The starting design was a helical minibinder of 93 residues that sat with its first and fourth helices against the target, a thioredoxin-like fold domain-containing protein.

Target sequence: MKEAYIEVFSSPGCVGCPTVKKMLKELSEDIDGDITVEEVDITEDPTRAAEYGIMSVPAVVVNGIFKLAGVPSKQELKASIMEELEE

Starting binder sequence: SEEIKEIMAAQIEIFLEFDKKAPSMSEDELKREFRDSLLELLEKAEREVSSEAARELARKNRDFIRENLPEDAKISFQEMMAAIEEHVREQLN

Computed backbone of the complex, before any changes:
Amino acid sequence: MKEAYIEVFSSPGCVGCPTVKKMLKELSEDIDGDITVEEVDITEDPTRAAEYGIMSVPAVVVNGIFKLAGVPSKQELKASIMEELEE
Amino acid sequence: SEEIKEIMAAQIEIFLEFDKKAPSMSEDELKREFRDSLLELLEKAEREVSSEAARELARKNRDFIRENLPEDAKISFQEMMAAIEEHVREQLN
């Protein structure tokens, strides 16, 4: 069973970030696999965001691969996660 | 490289600053000042960085903004931000 290590990039004033974090929590409970979610605050660590070319939040990285910017549909987010689990 | 990371971090700080200012500025002011701040950063970086890779990154990002996002572009502030972010991400791959 493969693992998905998910980095969700956020900031304190990010309006869409709570929505993405909630989707990730729900998906982590529903997807068959090891899913870990780390929240990365780009105001505290802009260099880490820069390594992925992330300049705005929310943004999602799975297993070191940039997947999404902005607020996706739950289906889009799920597909992005599943893509990395199959490798 | 370290200089590339510094350019990227400085661009992020500008993005965050203008995101915070957006509710208090007109759309036209926001776009103009955001664009000008990024161009100033990139022009300075192009003059001051020591590595060819960092200079080329700064040059490519500056040229993208000048050529594709002119002062009178008919796009929203959010569309301008998204276009720049997408371009920058492509340069890192």

Along helix 1, the binder's Lys5 lay against the target's Thr47 and formed a salt bridge with Glu51, while Met8 rested on target Ala50 and Leu16 on target Ile42. Between them, Ile12 sat among the target's Pro46, Ala49, Ala50, Ile54 and Met55. That methionine, on a target loop, was also surrounded by the binder's Gln11, Phe15, Glu85 and Val88. From helix 4, Glu85 hydrogen-bonded to the same loop, and Arg89 reached the target's Phe66 on a strand. All structures were computed, and every outcome came from a predicted interface score, with nothing measured.

Trial 1 made the substitution Arg89→His in helix 4, and the variant was inferior by the score. Arginine had lain against the target's Phe66, whereas the histidine variant could not be placed reliably. The shorter side chain may have lacked the reach to cover this part of the site.

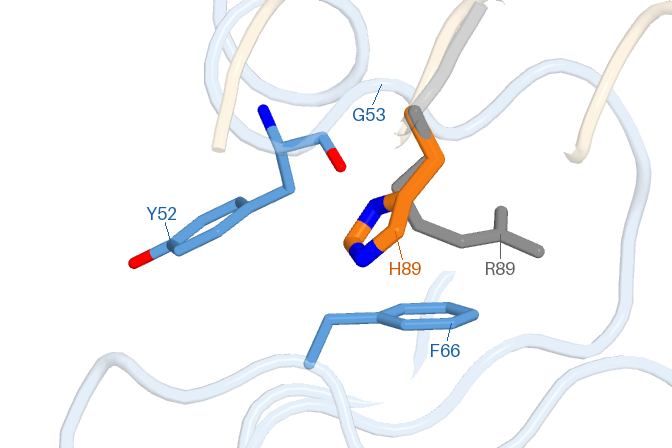
Binder Arg89→His is shown with the old side chain in gray, the new one in orange, and the target's Tyr52, Gly53 and Phe66 in blue. Only one of the repeated predictions is pictured each time, with dashes for its possible hydrogen bonds; the text counts only contacts that most of the models share.

In trial 2, Gln11→Leu in helix 1 left the score about level. Leucine leaned on the target's Met55 as glutamine had. Binder Met8 also reached Met55, but Lys5 lost its salt bridge and Ile12 its contact with target Ala49. As with every tie, the substitution was not carried forward.

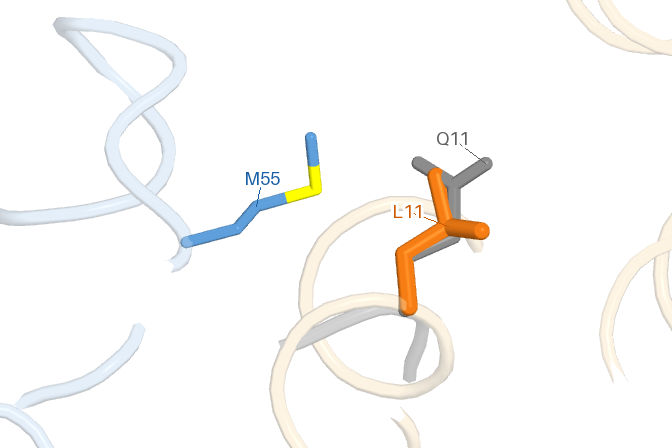
Binder Gln11→Leu is shown beside the target's Met55.

Trial 3, Leu16→Val, also scored about the same as the starting design. The smaller, branched side chain kept the contact with the target's Ile42 and added Thr43, which suggested that either aliphatic residue could serve at this point on helix 1.

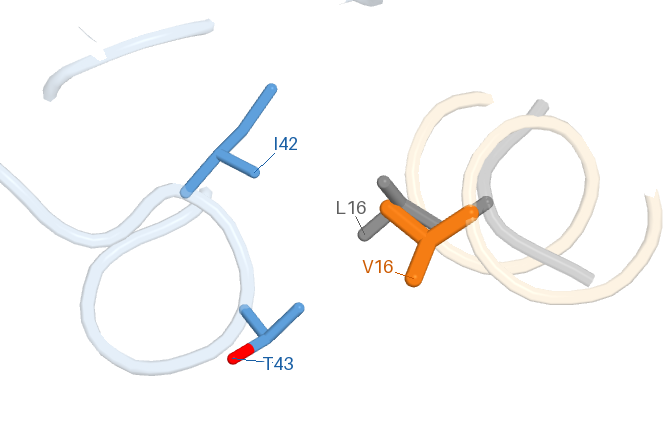
Binder Leu16→Val appears with the target's Ile42 and Thr43.

With Ile12→Phe, trial 4 was inferior by the score. Isoleucine had fitted the largely nonpolar patch between the target's Pro46 and Met55, and no dependable arrangement emerged for the phenylalanine variant. A rigid aromatic ring was probably too bulky for that space.

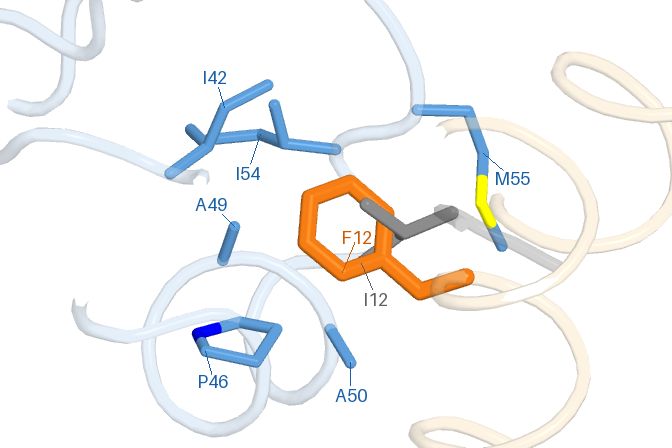
Binder Ile12→Phe is drawn among the target's Ile42, Pro46, Ala49, Ala50, Ile54 and Met55.

Trial 5 tried Ile12→Ser, which likewise proved inferior. The position of this variant on the target was also uncertain. Serine is small and polar, so it presumably left uncovered the nonpolar surface that isoleucine had buried.

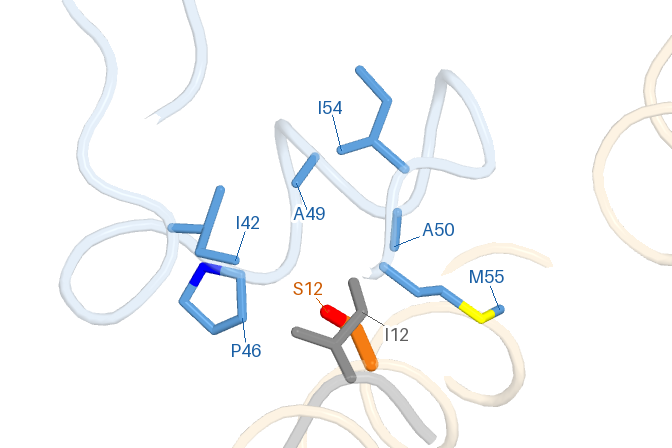
Binder Ile12→Ser faces the target's Ile42, Pro46, Ala49, Ala50, Ile54 and Met55.

The score was essentially unchanged by Lys5→Arg in trial 6. Although arginine kept the positive charge, it made no salt bridge with the target's Glu51 and only grazed Thr47 and Ala50. The ion pair therefore seemed to contribute little, as is common where water competes for both charges.

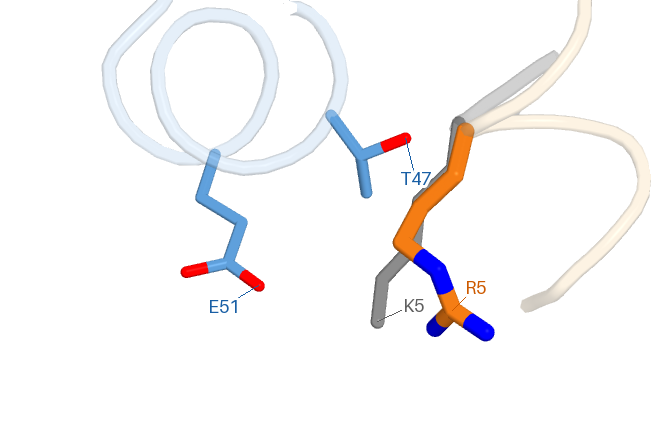
Binder Lys5→Arg is shown near the target's Thr47 and Glu51.

Trial 7 combined Lys5→Leu with Ala9→Val and was far superior by the score. Leucine gave up the salt bridge but stayed against the target's Thr47. One helical turn along, valine settled onto the target's Pro46, which alanine had scarcely reached. More nonpolar coverage of the target's helix was a plausible cause, though neither substitution was tested alone. Both were carried forward, and this variant replaced the start as the working design.

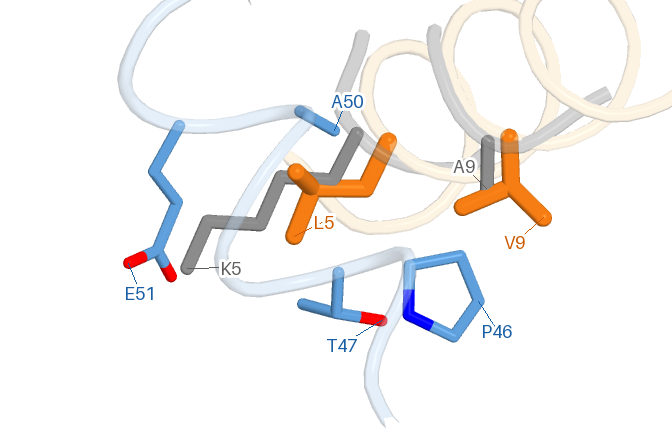
Binder Lys5→Leu and Ala9→Val appear with the target's Pro46, Thr47, Ala50 and Glu51.

Glu13→Phe, in trial 8, was superior to that working design and was kept as well. The glutamate had made no consistent contact, while phenylalanine lay against the target's Thr43 and Pro46, extending the contact face of helix 1. The gain could have come from this packing, from removing a negative charge near an acidic stretch of the target, or from both.

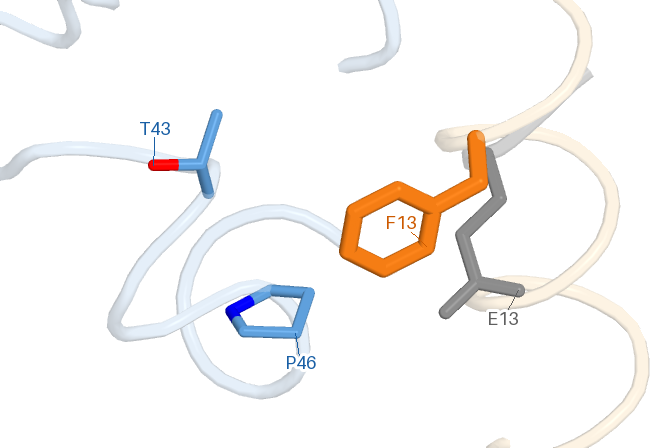
Binder Glu13→Phe is drawn beside the target's Thr43 and Pro46.

Trial 9 introduced Ile84→Glu in helix 4 and came out even with the working design. Isoleucine had only brushed the target's Met55, and glutamate made no lasting contact, while binder Gln11 sat more closely against that methionine. Position 84 appeared peripheral enough to accept a charge.

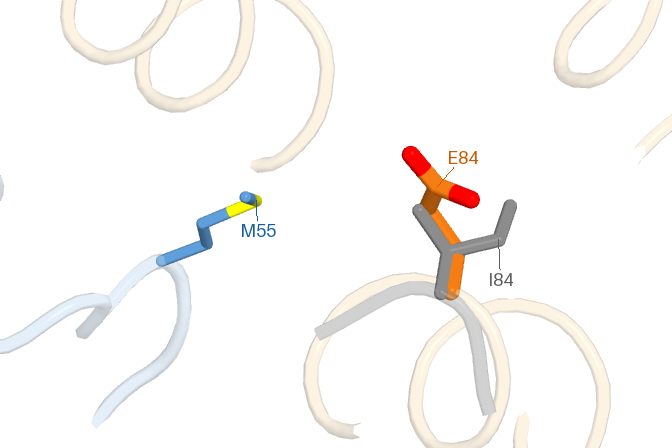
Binder Ile84→Glu is shown with the target's Met55.

In trial 10, Met81→Ala made no appreciable difference to the score. The methionine's glancing contact with the target's Ser56 disappeared. So did a hydrogen bond that binder Arg89 made to the backbone of target Gly53 in the working design, suggesting that neither contact was essential by itself.

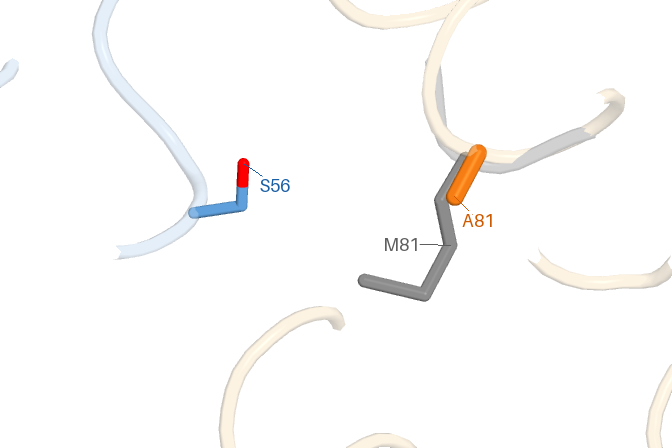
Binder Met81→Ala appears near the target's Ser56.

Trial 11, Ile12→Arg, was far inferior by the score. In the working design, isoleucine nestled against the target's Ala49, Ala50 and Met55; with arginine, the model gave no trustworthy placement. Burying a long, charged side chain there would probably be costly. Together with phenylalanine and serine, this pointed to a need for both moderate size and nonpolar character.

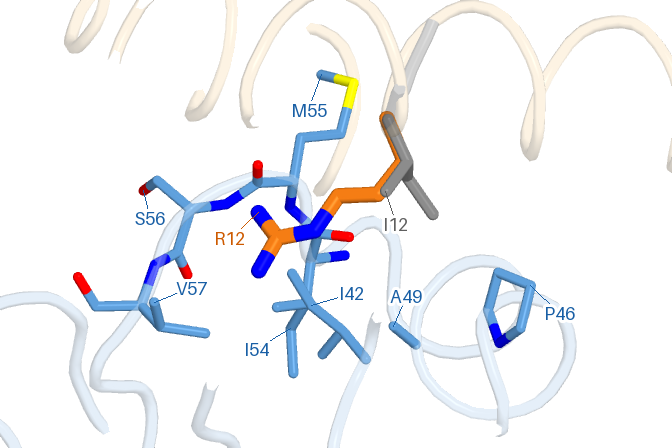
Binder Ile12→Arg is shown with the variant laid onto the earlier design's pose, among the target's Ile42, Pro46, Ala49, Ile54, Met55, Ser56 and Val57.

Glu85→Trp in trial 12 also gave a far inferior score. Glutamate had rested on the target's Met55 and hydrogen-bonded to the backbone of Met55 and Ser56, as well as to the serine side chain. The tryptophan variant could not be positioned with any certainty. A carboxylate can accept hydrogen bonds from neighboring backbone amides and a hydroxyl, and the bulky indole presumably could not replace that anchor.

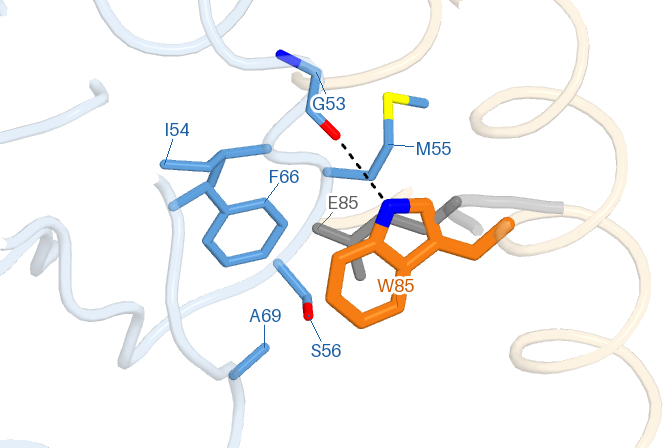
Binder Glu85→Trp is drawn with the target's Gly53, Ile54, Met55, Ser56, Phe66 and Ala69.

Trial 13 tested Arg89→Asn, which was inferior to the working design. Arginine had both lain on the target's Phe66 and bonded to the Gly53 backbone. Asparagine did neither, bonding instead to the backbone of target Tyr52, while binder Gln11 gained contact with Met55. As with histidine, a shorter polar residue seemed a poor replacement for arginine's long side chain.

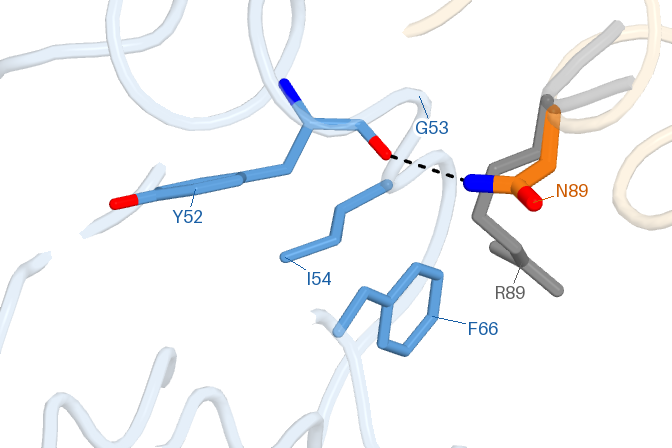
Binder Arg89→Asn appears beside the target's Tyr52, Gly53, Ile54 and Phe66.

Trial 14 paired Glu85→Leu with Val88→Tyr, and the result was far inferior by the score. Both new side chains touched the target's Met55, and leucine also met Ser56, but the glutamate's hydrogen bonds were gone. Elsewhere, binder Ile12 lost target Ala49, Phe15 lost Met55, and Arg89 lost its bond to Gly53. The missing polar anchor, crowding by tyrosine, or both could have been responsible.

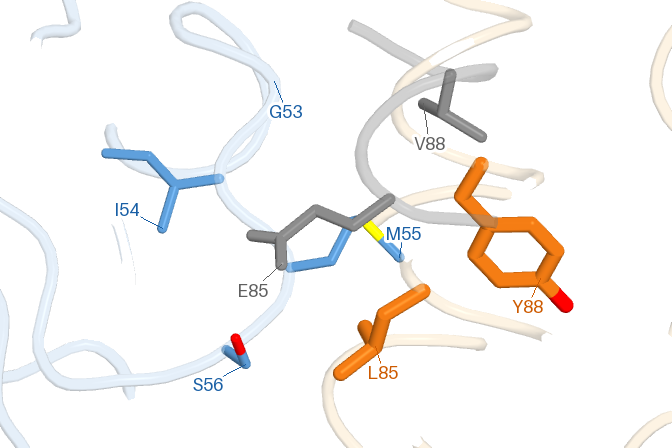
Binder Glu85→Leu and Val88→Tyr are shown along the target's Gly53, Ile54, Met55 and Ser56.

In trial 15, Leu16→Arg was inferior by the score. Arginine left the target's Ile42 and formed a hydrogen bond to the Met55 backbone. Since valine had kept the Ile42 contact at no cost, nonpolar packing there seemed worth more than the new bond.

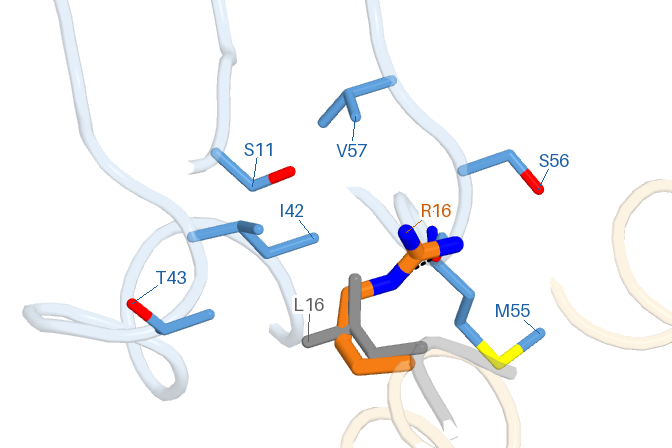
Binder Leu16→Arg is drawn with the target's Ser11, Ile42, Thr43, Met55, Ser56 and Val57.

Gln11→Phe and Arg89→Leu came together in trial 16, which ranked inferior to the working design. Phenylalanine pressed on the target's Met55 where glutamine had only skimmed it, and binder Met8 gained contacts with Gly53 and Met55. Leucine lay against target Gly53 and Phe66 but could not supply arginine's hydrogen bond, and binder Glu85 lost its bonds to the loop backbone. The added packing apparently did not offset these polar losses, though the effects of the two substitutions could not be separated.

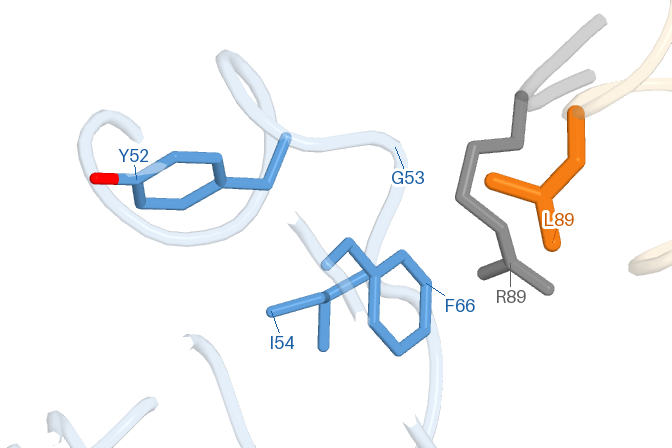
Binder Arg89→Leu is shown with the target's Tyr52, Gly53, Ile54 and Phe66.

Trial 17 made the substitution Met8→Ile in helix 1 and was superior by the score. Isoleucine kept the contact with the target's Ala50 and added Met55, against which binder Gln11 also settled. A branched, less flexible side chain may have fitted more snugly between the target's helix and loop. Ile8 joined the working design.

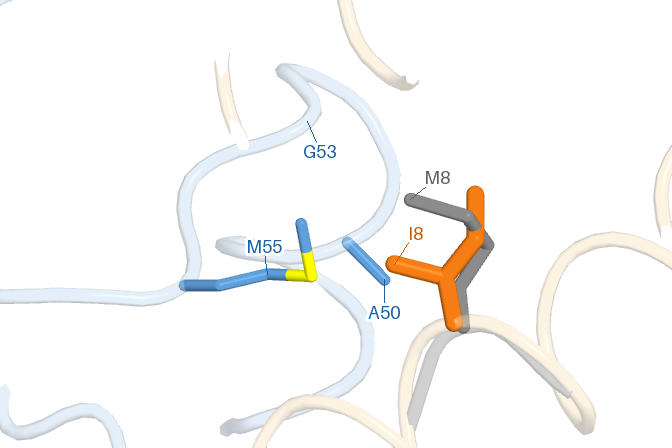
Binder Met8→Ile appears with the target's Ala50, Gly53 and Met55.

Against this working design, Glu85→Asn in trial 18 was far inferior. Asparagine still touched the target's Met55 and bonded to its backbone, but the bonds to Ser56 were lost. Binder Arg89 also lost its contact with target Tyr52 and its bond to Gly53, although Ile12 gained target Ile42. Polarity alone seemed insufficient at position 85, where glutamate's length, its charge or both probably mattered.

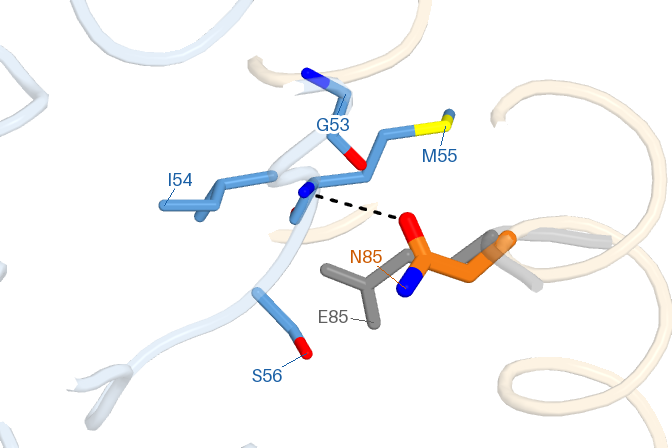
Binder Glu85→Asn is drawn beside the target's Gly53, Ile54, Met55 and Ser56.

Trial 19 combined Phe13→Arg with Pro23→Ala and scored on a par with the working design. Arginine made only light contact with the target's Pro46, where phenylalanine had rested, and position 23, in a binder loop, had no persistent target contact either way. Binder Val9 gained target Thr47 and Ile12 gained Ile42, while Ile8 lost Met55 and Arg89 lost Tyr52. The tie hinted that removing Glu13 had mattered more than adding a ring, although the accompanying loop substitution left this uncertain.

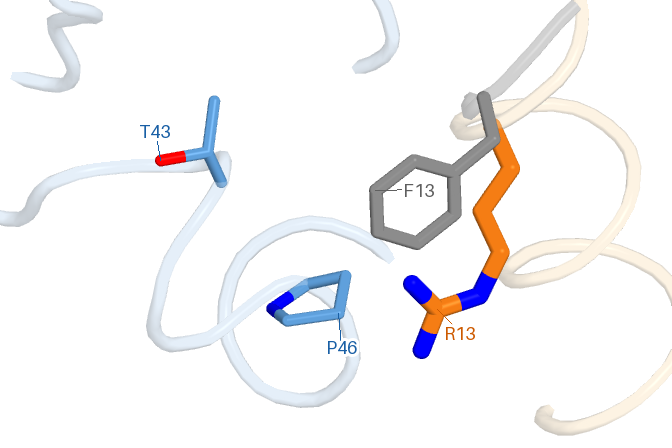
Binder Phe13→Arg is shown near the target's Thr43 and Pro46.

The best design overall was that of trial 17, which carried Lys5→Leu, Met8→Ile, Ala9→Val and Glu13→Phe. It was far superior to the start by the score, and its interface was predicted with confidence.

Final binder sequence: SEEILEIIVAQIFIFLEFDKKAPSMSEDELKREFRDSLLELLEKAEREVSSEAARELARKNRDFIRENLPEDAKISFQEMMAAIEEHVREQLN

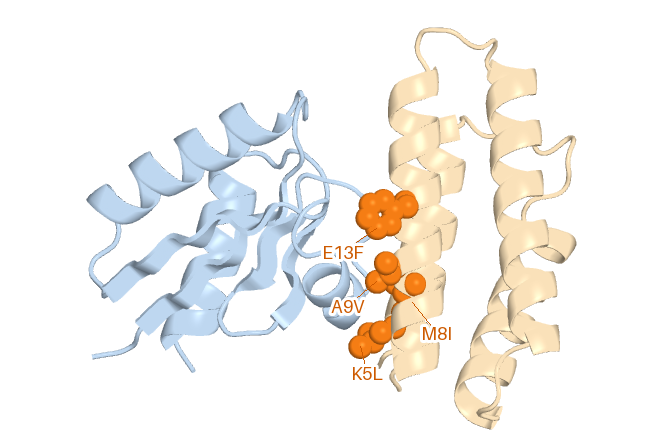
The whole final complex is shown with the target in pale blue, the binder in pale orange, and the side chains that differ from the start as orange spheres.

The predictions favored a largely nonpolar face on helix 1, covering the target from Ile42 across Pro46 and Ala50 to Met55. At its center, binder position 12 did best with isoleucine, and aromatic, small polar and charged replacements all fell short. Around it, the preferred residues were isoleucine at 8, leucine at 5 together with valine at 9, and leucine or valine at 16. In the final model, Leu5 lay against target Ala50 and Glu51, with the original salt bridge gone. Position 13 did better with phenylalanine than with glutamate, though the ring itself appeared dispensable. The binder's Gln11, Phe15 and Val88 helped enclose the target's Met55, but the last two were never varied alone.

On helix 4, the predictions favored specific polar side chains: glutamate at 85 to hydrogen-bond with the target's Met55 and Ser56, and arginine at 89 to span Tyr52, Gly53 and Phe66. Binder positions 81 and 84 tolerated the changes tried. For predicted binding, the things to avoid were arginine at the nonpolar positions 12 and 16, a shorter side chain at 89, and any trade of Glu85's hydrogen bonds for extra packing.